A phenylalanine on a helix sits at the centre of this site, between an aspartate and a polar loop. The target is a DUF1877 family protein from Sphingobacteriaceae, and the binder is an antibody Fv. All structures and outcomes are computed, not measured: each edit's effect is inferred from how a structure prediction model rates the interface.

Target: MKIICVPKNEEALHRLDFNQNIEGDLIEMSIDDTIYSNLENTSFFETINRLTGANIDKFEDESITDKEALEKVVSSEIFNEKRYDHSLYSIVRNIKALFEEALKCQTGIFFYF

Starting design: VH: EVQLVESGGGLVQPGGSLRLSCAASEFTVSKSIMSWVRQAPGKGLEWVSVISRLGYTYYADSVKGRFTISRDSSKNTLYLQMNSLRAEDTAVYYCARGDGSVFMDYWGQGTLVTVSS VL: DIQMTQPPSPLFASVGDRVTITCRASQSVSSQLAWYQQKPGKAPKLLIYKASNLQSGVPSRFSGSGSETEFTLTISSLQPDDFATYYCQQYYPAPYTFGQGTKVEIK

Co-folded model of the target and the binder:
């Protein structure tokens, strides 16, 4: 099971960074291996990596905490509905919402794949 | 195999400064939680400082304001800058890696710092 | 600061004995507790993390239990190689304090 999450505040961010998060700290979503593969086939994570300099992949955990990087992703066309079938777009829209929450909370988005 | 090699220890007078280095191999320092732990001769272990993957730092009260933990990603090296040294800072200093957390699964061999007139 | 208290050294035991070392925290640390083994002139070695999880490569005769304020390291059948000093460490709030250590000596 693969997890994407956003700490709700600075204290939650610090706890997560030390693997000491507590209940209520995180806004989370999970994706299964099939959804991960479908997103990978659309170059979804590859595009985010190019925009931000991150290395989101299935081999290691990753995070994006830089405000400018988060803004680039949110404003990019990778969330355009036309790029995806209906079922996959519902996942993509939820991931966009997590990027938006990372900006709102002034924290970051974390990938545990 | 993971290796951590400390250096920079030695004899220094009270009020002096030293910088400890910890060279790492087989893992990336900037993607790990890294700590300094010290052990005075014949005494137990004392946690000194930690730096997270994102660069957040914490210090023991006994060293806060005098010691600075840092790292250099290009050299894959952890540092401890020690200023205003006191006799009670005399210890073997270990660097250590956290395996996704603050507990430490790999330790270096240690480097001795002696603070004496 | 959270104080971690271990029994006084030394703790005498014979090969084959079941050895138990306790560690008490001055306030709750949940399960954020580690155990380390240290032999003279060597760096510490992680044995147990998160109170009860055995680190890879550590013999199964070692086990940990407890939560909140009271924790136990157990060696089910002491071997000659287990002669060492054992430290607990809490790692929930900084500063991440160690117990003073318990030295296990063979009778």
């Amino acid at each position: 099971m693969k997890i994407i999450c956003v700490p709700k505040n600075e204290e939650a961010l610090h706890r997560l960074d030390f693997n000491q998060n507590i209940e209520g700290d995180l806004i989370e979503m999970s994706i299964d291996d099939t959804i991960y593969s479908n997103l990978e086939n659309t170059s979804f994570f590859e595009t985010i990596n190019r925009l931000t300099g991150a290395n989101i992949d299935k081999f290691e955990d990753e995070s994006i905490t830089d405000k400018e990087a988060l803004e680039k992703v949110v404003s990019s066309e990778i969330f355009n509905e036309k790029r995806y079938d209906h079922s996959l777009y519902s996942i993509v829209r939820n991931i966009k919402a997590l990027f938006e929450e990372a900006l709102k909370c002034q924290t970051g988005i974390f990938f545990y794949f | 195999e993971v290796q951590l090699v400390e250096s920079g220890g030695g004899l220094v007078q009270p009020g002096g400064s030293l910088r400890l280095s910890c060279a790492a191999s087989e893992f990336t320092v900037s993607k790990s939680i890294m700590s300094w732990v010290r052990q005075a001769p014949g005494k137990g272990l004392e946690w000194v400082s930690v730096i997270s993957r994102l660069g957040y730092t914490y210090y023991a009260d006994s060293v806060k304001g005098r010691f600075t933990i840092s790292r250099d990603s290009s050299k894959n090296t952890l540092y401890l800058q020690m200023n205003s040294l006191r006799a009670e800072d005399t210890a073997v200093y270990y660097c250590a890696r956290g395996d996704g957390s603050v507990f430490m699964d790999y330790w270096g061999q240690g480097t001795l710092v002696t603070v004496s007139s | 600061d959270i104080q971690m208290t271990q029994p006084p050294s030394p703790l005498f035991a014979s090969v084959g004995d079941r050895v138990t070392i306790t560690c008490r925290a001055s306030q709750s640390v949940s399960s954020q507790l580690a155990w380390y083994q240290q032999k003279p002139g060597k760096a510490p070695k992680l044995l147990i993390y998160k109170a009860s999880n055995l680190q890879s490569g550590v013999p199964s005769r070692f086990s940990g239990s407890g939560s909140e304020t009271e924790f136990t390291l157990t060696i089910s059948s002491l071997q000659p190689d287990d002669f060492a000093t054992y430290y607990c460490q809490q790692y929930y709030p900084a500063p991440y304090t160690f117990g003073q250590g318990t030295k296990v000596e063979i009778k």

Binder residues are labelled VH or VL and numbered sequentially along each chain; residues without a chain label are the target's. At the start, VH I33, V50, S52, Y56, Y58 and V102 surround the target's phenylalanine, F18. CDR-H2 hydrogen-bonds to D17, the CDR-H3 backbone to N19, and the CDR-L3 backbone to Q20. Each trial edits the parent, the best design so far.

## Trial 1

With VH S52->N and VL Y92->V, the design scores below the parent. VH S52 hydrogen-bonds to D17 and lies against F18, while VL Y92 bonds to Q20 through its backbone. The variant's placement is uncertain, but asparagine may be too large for the serine's niche. Neither edit is kept.

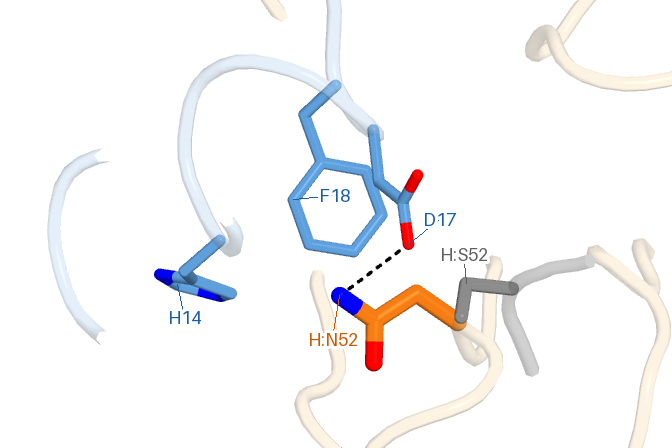
VH S52->N near H14, D17 and F18, with the old side chain gray, the new one orange and target residues blue. Only one of the repeated predictions is pictured each time, with dashes for its possible hydrogen bonds; the text follows the consensus of the predictions, so the two can differ.

## Trial 2

VH S52->Y, VH Y56->S and VL Y91->V make binding far less likely, by the model, and are dropped. In the parent, VH Y56 covers L13, H14, D17 and F18, and the VL Y91 backbone bonds to Q20. No reliable pose emerges. Plausibly, one edit crowds D17 while another uncovers the helix.

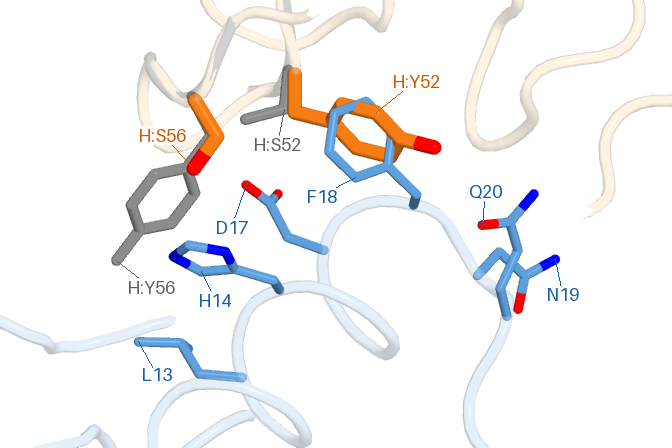
VH Y56->S and S52->Y laid onto the parent's pose, near target L13, H14, D17 and F18.

## Trial 3

Combining VH L54->R, Y56->N and S101->T scores below the parent, which stays. VH L54 rests against L13, D17 and T65, whereas VH S101 only grazes N19. The new contacts are unresolved, though trading leucine and tyrosine for more polar residues probably sacrifices hydrophobic packing.

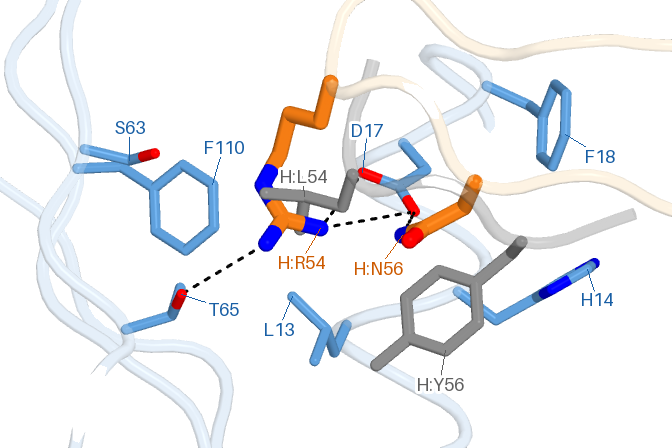
VH L54->R and Y56->N beside target L13, D17, F18 and T65.

## Trial 4

VH L54->R and S101->T, now with VL Q32->W, are less likely to bind than the parent, by the model. VL Q32 merely brushes N19 in the parent, and the variant cannot be placed reliably. Keeping VH Y56 does not rescue the shared edits, which casts suspicion on the arginine. The set is discarded.

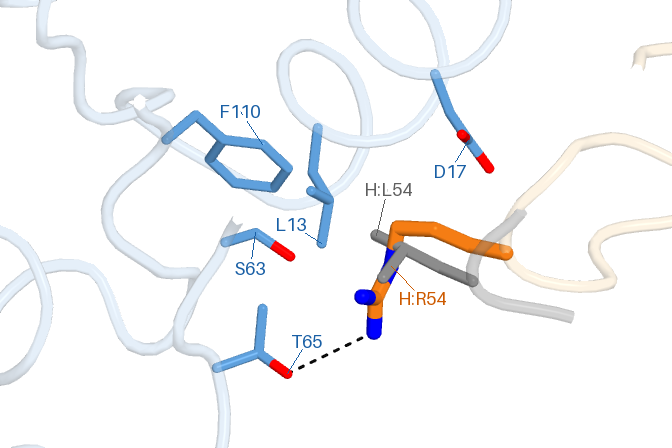
VH L54->R with L13, D17, T65 and F110.

## Trial 5

VH G100->Y with VL N53->T scores about level with the parent. The glycine's backbone hydrogen bond to N19 gives way to a glancing tyrosine contact, and VL 53 has no lasting target contact in either form. That hydrogen bond appears dispensable, but the parent stays.

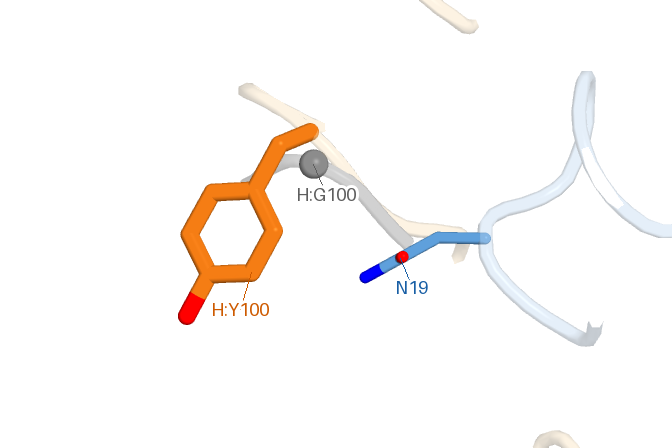
VH G100->Y beside N19.

## Trial 6

After VH I33->V, VH L54->R and VL Y96->L, the model finds binding less likely, so none is retained. VH I33 lies against F18 in the parent, and VL Y96 skims F18 and Q20. The new geometry is uncertain. Valine may cover F18 less fully, and arginine again puts charge where leucine meets the nonpolar L13.

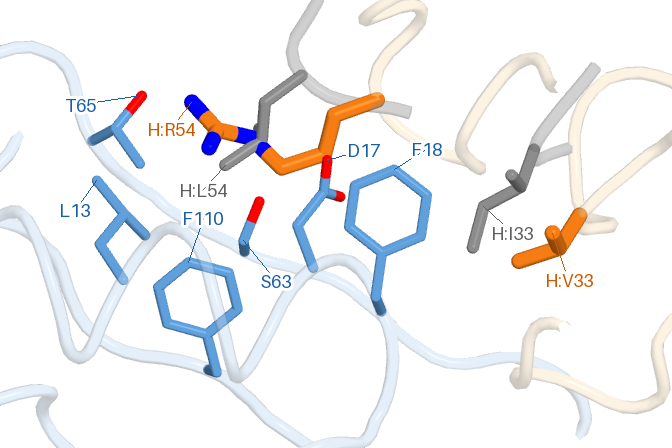
VH L54->R and I33->V near target L13, D17, F18 and T65.

## Trial 7

VH V50->A, VL Y92->V and VL Y96->F leave the modelled chance of binding about unchanged. VL F96 now packs against F18, while VH A50 and VH Y56 lose touch with it. The VL 92 backbone bond to Q20 fades to a light contact. Gains and losses may cancel, and the parent stays. Tolerance of VL V92 here points toward VH N52 as the problem in trial 1.

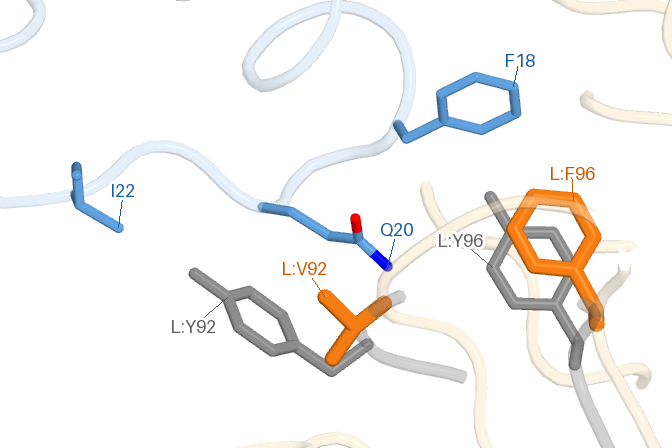
VL Y92->V and Y96->F with target F18, Q20 and I22.

## Trial 8

The variant with VH I33->V, L54->P and S101->N scores below the parent and is set aside. Besides packing, VH L54 hydrogen-bonds to D17 through its backbone. Proline has no amide hydrogen to donate, a likely cost, although there is no dependable pose to check.

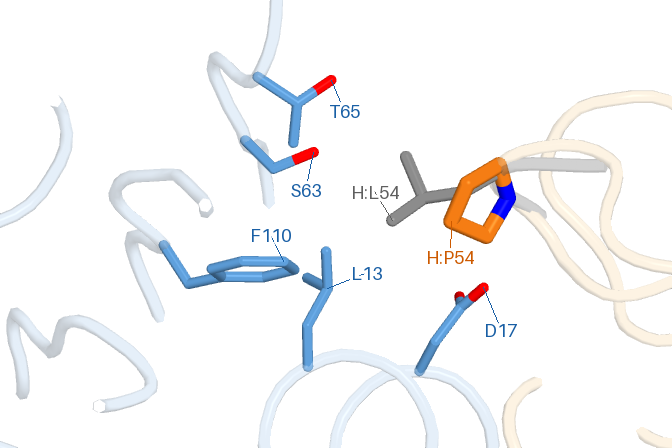
VH L54->P laid onto the parent's pose, near L13, D17 and T65.

## Trial 9

By the model, VH S52->D with S101->K is far less likely to bind. Aspartate would put a negative charge beside D17, the serine's hydrogen-bond partner. Repulsion is a reasonable inference, but the complex is poorly defined, and the lysine may contribute too. Both edits are dropped.

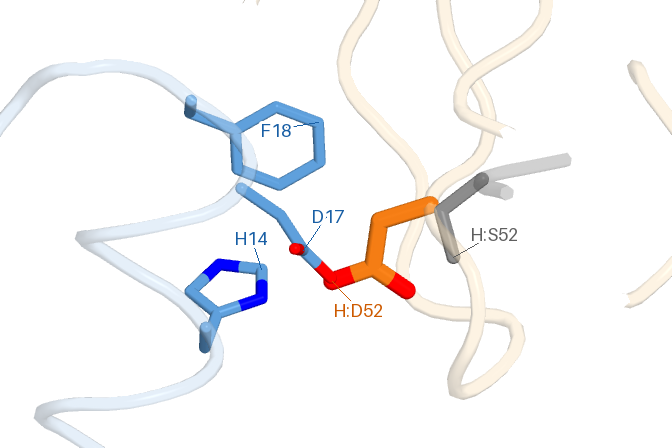
VH S52->D beside H14, D17 and F18.

## Trial 10

VH R53->M, VH L54->S and VL Y92->Q together score below the parent, which stands. VH R53 forms a salt bridge with D17 and hydrogen-bonds to its backbone. Methionine's side chain can replace neither, and serine offers less packing surface than leucine. Without a trustworthy pose, either explanation remains open.

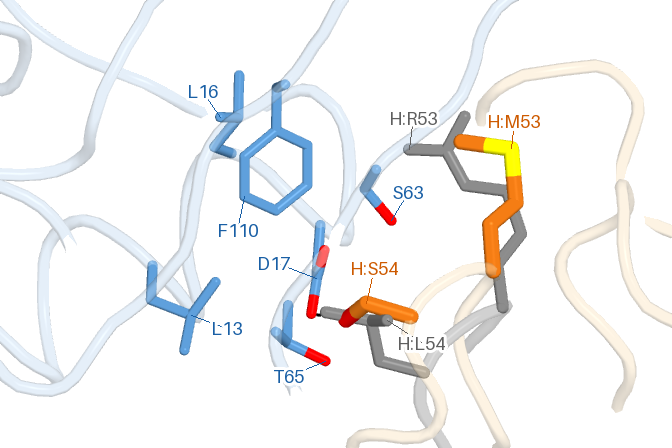
VH L54->S and R53->M near target L13, L16, D17 and T65.

## Trial 11

With VH G100->R and S101->F, the design scores above the parent. VH R100 exchanges glycine's backbone bond to N19 for a salt bridge with D61, and VH F101 packs against N19, which serine hardly reaches. VH R53 loses its salt bridge to D17. The new contacts seem to outweigh the losses, though neither edit is tested alone. This variant becomes the parent.

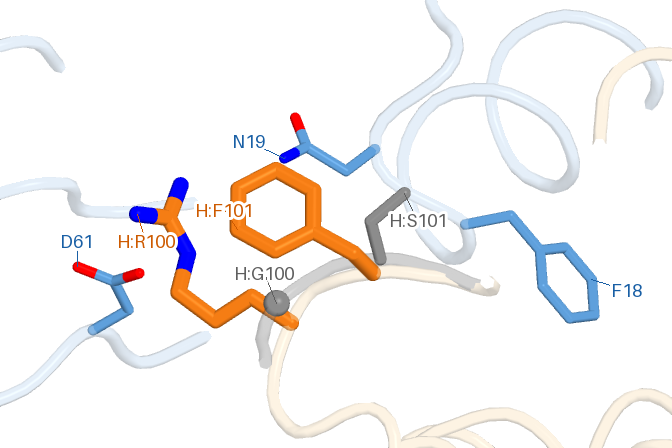
VH G100->R and S101->F with target F18, N19 and D61.

## Trial 12

VH I33->L, R53->F and L54->K score far below the new parent and are rejected. In this parent, VH R53 only grazes D17 and D61, while VH L54 nestles against D17, T65 and F110. Losing that leucine is a plausible cause, but the variant's contacts cannot be read with confidence.

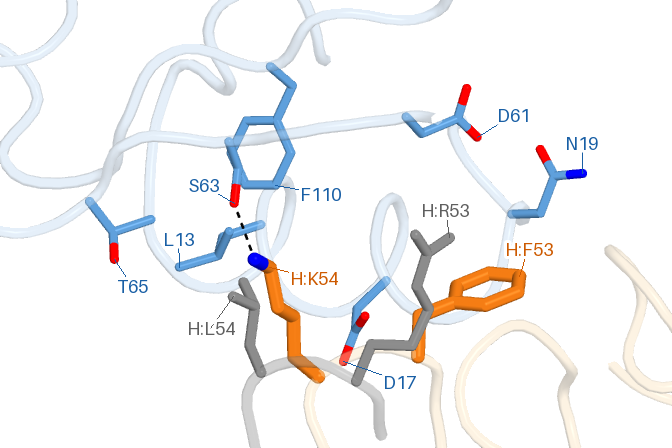
VH L54->K and R53->F near target D17, D61, T65 and F110.

## Trial 13

VH I33->L and L54->K, this time with VL Q32->N, are far less likely to bind, by the model. VH L33 still meets F18, and VL N32 gives up a faint contact with Q20. VH K54 keeps its D17 contacts but loses T65 and F110, suggesting that the leucine's packing matters beyond its backbone bond. VH R53 regains its D17 salt bridge without rescuing the design. The parent stays.

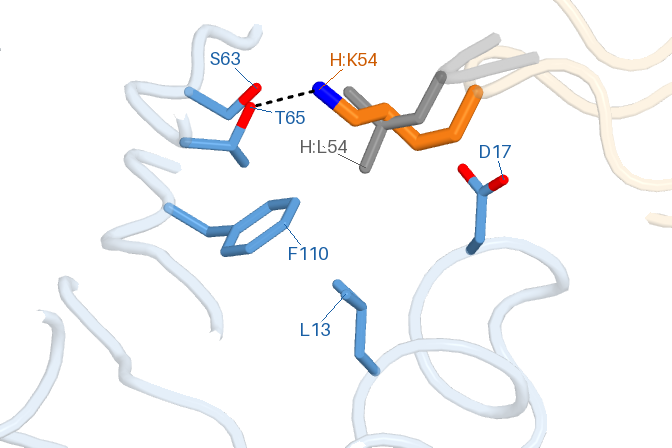
VH L54->K with L13, D17, T65 and F110.

## Trial 14

VH Y58->L, VH F101->D and VL Q32->S make binding more likely, by the model. VH L58 preserves packing against F18, VH D101 both packs against and hydrogen-bonds to N19, and VL S32 makes no persistent contact. Elsewhere, VH R100 adds packing against D61, and VL Y96 gains a hydrogen bond to Q20. Better polar pairing may explain the gain, but credit belongs to the set, which carries forward as the parent.

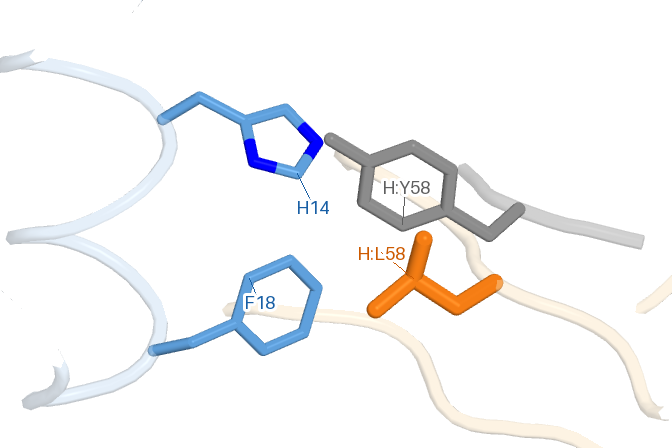
VH Y58->L beside H14 and F18.

## Trial 15

The pair VH R100->Y and VL V29->I scores below the parent. Tyrosine still lies against D61 but cannot form the salt bridge, while VL 29 has no stable target contact before or after. The lost charge pair is the likeliest cause, and neither edit is kept.

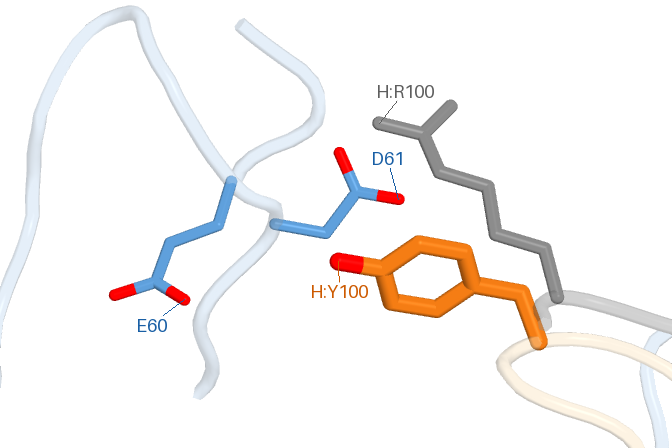
VH R100->Y near E60 and D61.

## Trial 16

With VH D101->K and VL Y91->N, the design scores far below the parent, which is retained. The lysine loses hold of N19, and VL N91 only brushes N19 in place of the backbone bond to Q20. Other contacts vanish too: VH Y56 with L13, VH V102 with F18, and the VL Y96 bond to Q20. This suggests a wider shift of the interface, which either edit could cause.

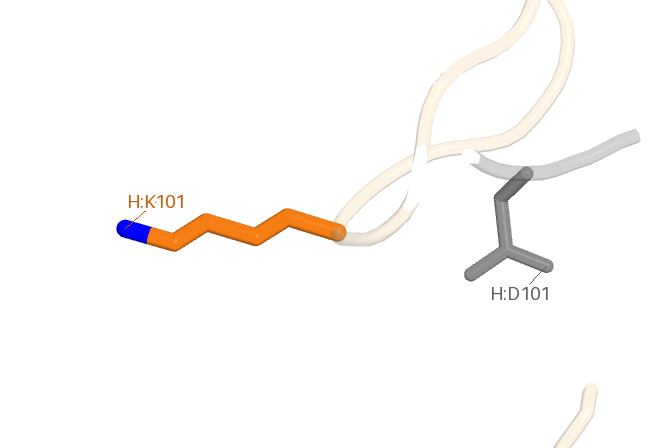
VH D101->K, with the parent laid onto the new pose and no target residue near enough to draw.

## The resulting design

The best design is that of trial 14, carrying VH Y58->L, VH G100->R, VH S101->D and VL Q32->S. It scores far above the start, and its predicted interface is moderately confident.

Final design: VH: EVQLVESGGGLVQPGGSLRLSCAASEFTVSKSIMSWVRQAPGKGLEWVSVISRLGYTLYADSVKGRFTISRDSSKNTLYLQMNSLRAEDTAVYYCARGDRDVFMDYWGQGTLVTVSS VL: DIQMTQPPSPLFASVGDRVTITCRASQSVSSSLAWYQQKPGKAPKLLIYKASNLQSGVPSRFSGSGSETEFTLTISSLQPDDFATYYCQQYYPAPYTFGQGTKVEIK

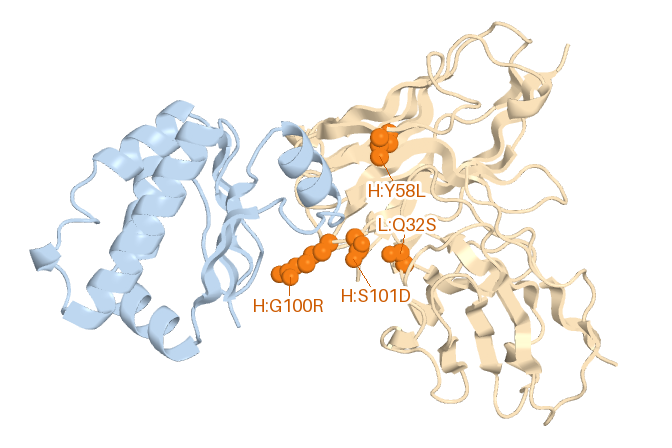
The final complex, with the target pale blue, the binder pale orange and side chains that differ from the start as orange spheres.

## What this target wants

The predictions favor a hydrophobic pocket for F18, built from VH I33, V50, L58 and V102. Along the helix, they favor a small hydrogen-bonding serine at VH 52 for D17, leucine at VH 54 against L13, T65 and F110, and tyrosine at VH 56 spanning E10 to F18.

The target's loops call for polar partners: arginine at VH 100 for D61, VH K31 for E60, and aspartate at VH 101 for N19, although phenylalanine also packs there. The VL Y91 backbone and VL Y96 hydrogen-bond to Q20.

Because every trial combines edits, the warnings are inferences. The predictions disfavor larger or acidic residues at VH 52, charged or polar residues or proline at VH 54, small polar residues at VH 56, loss of the positive charge at VH 100, and lysine at VH 101.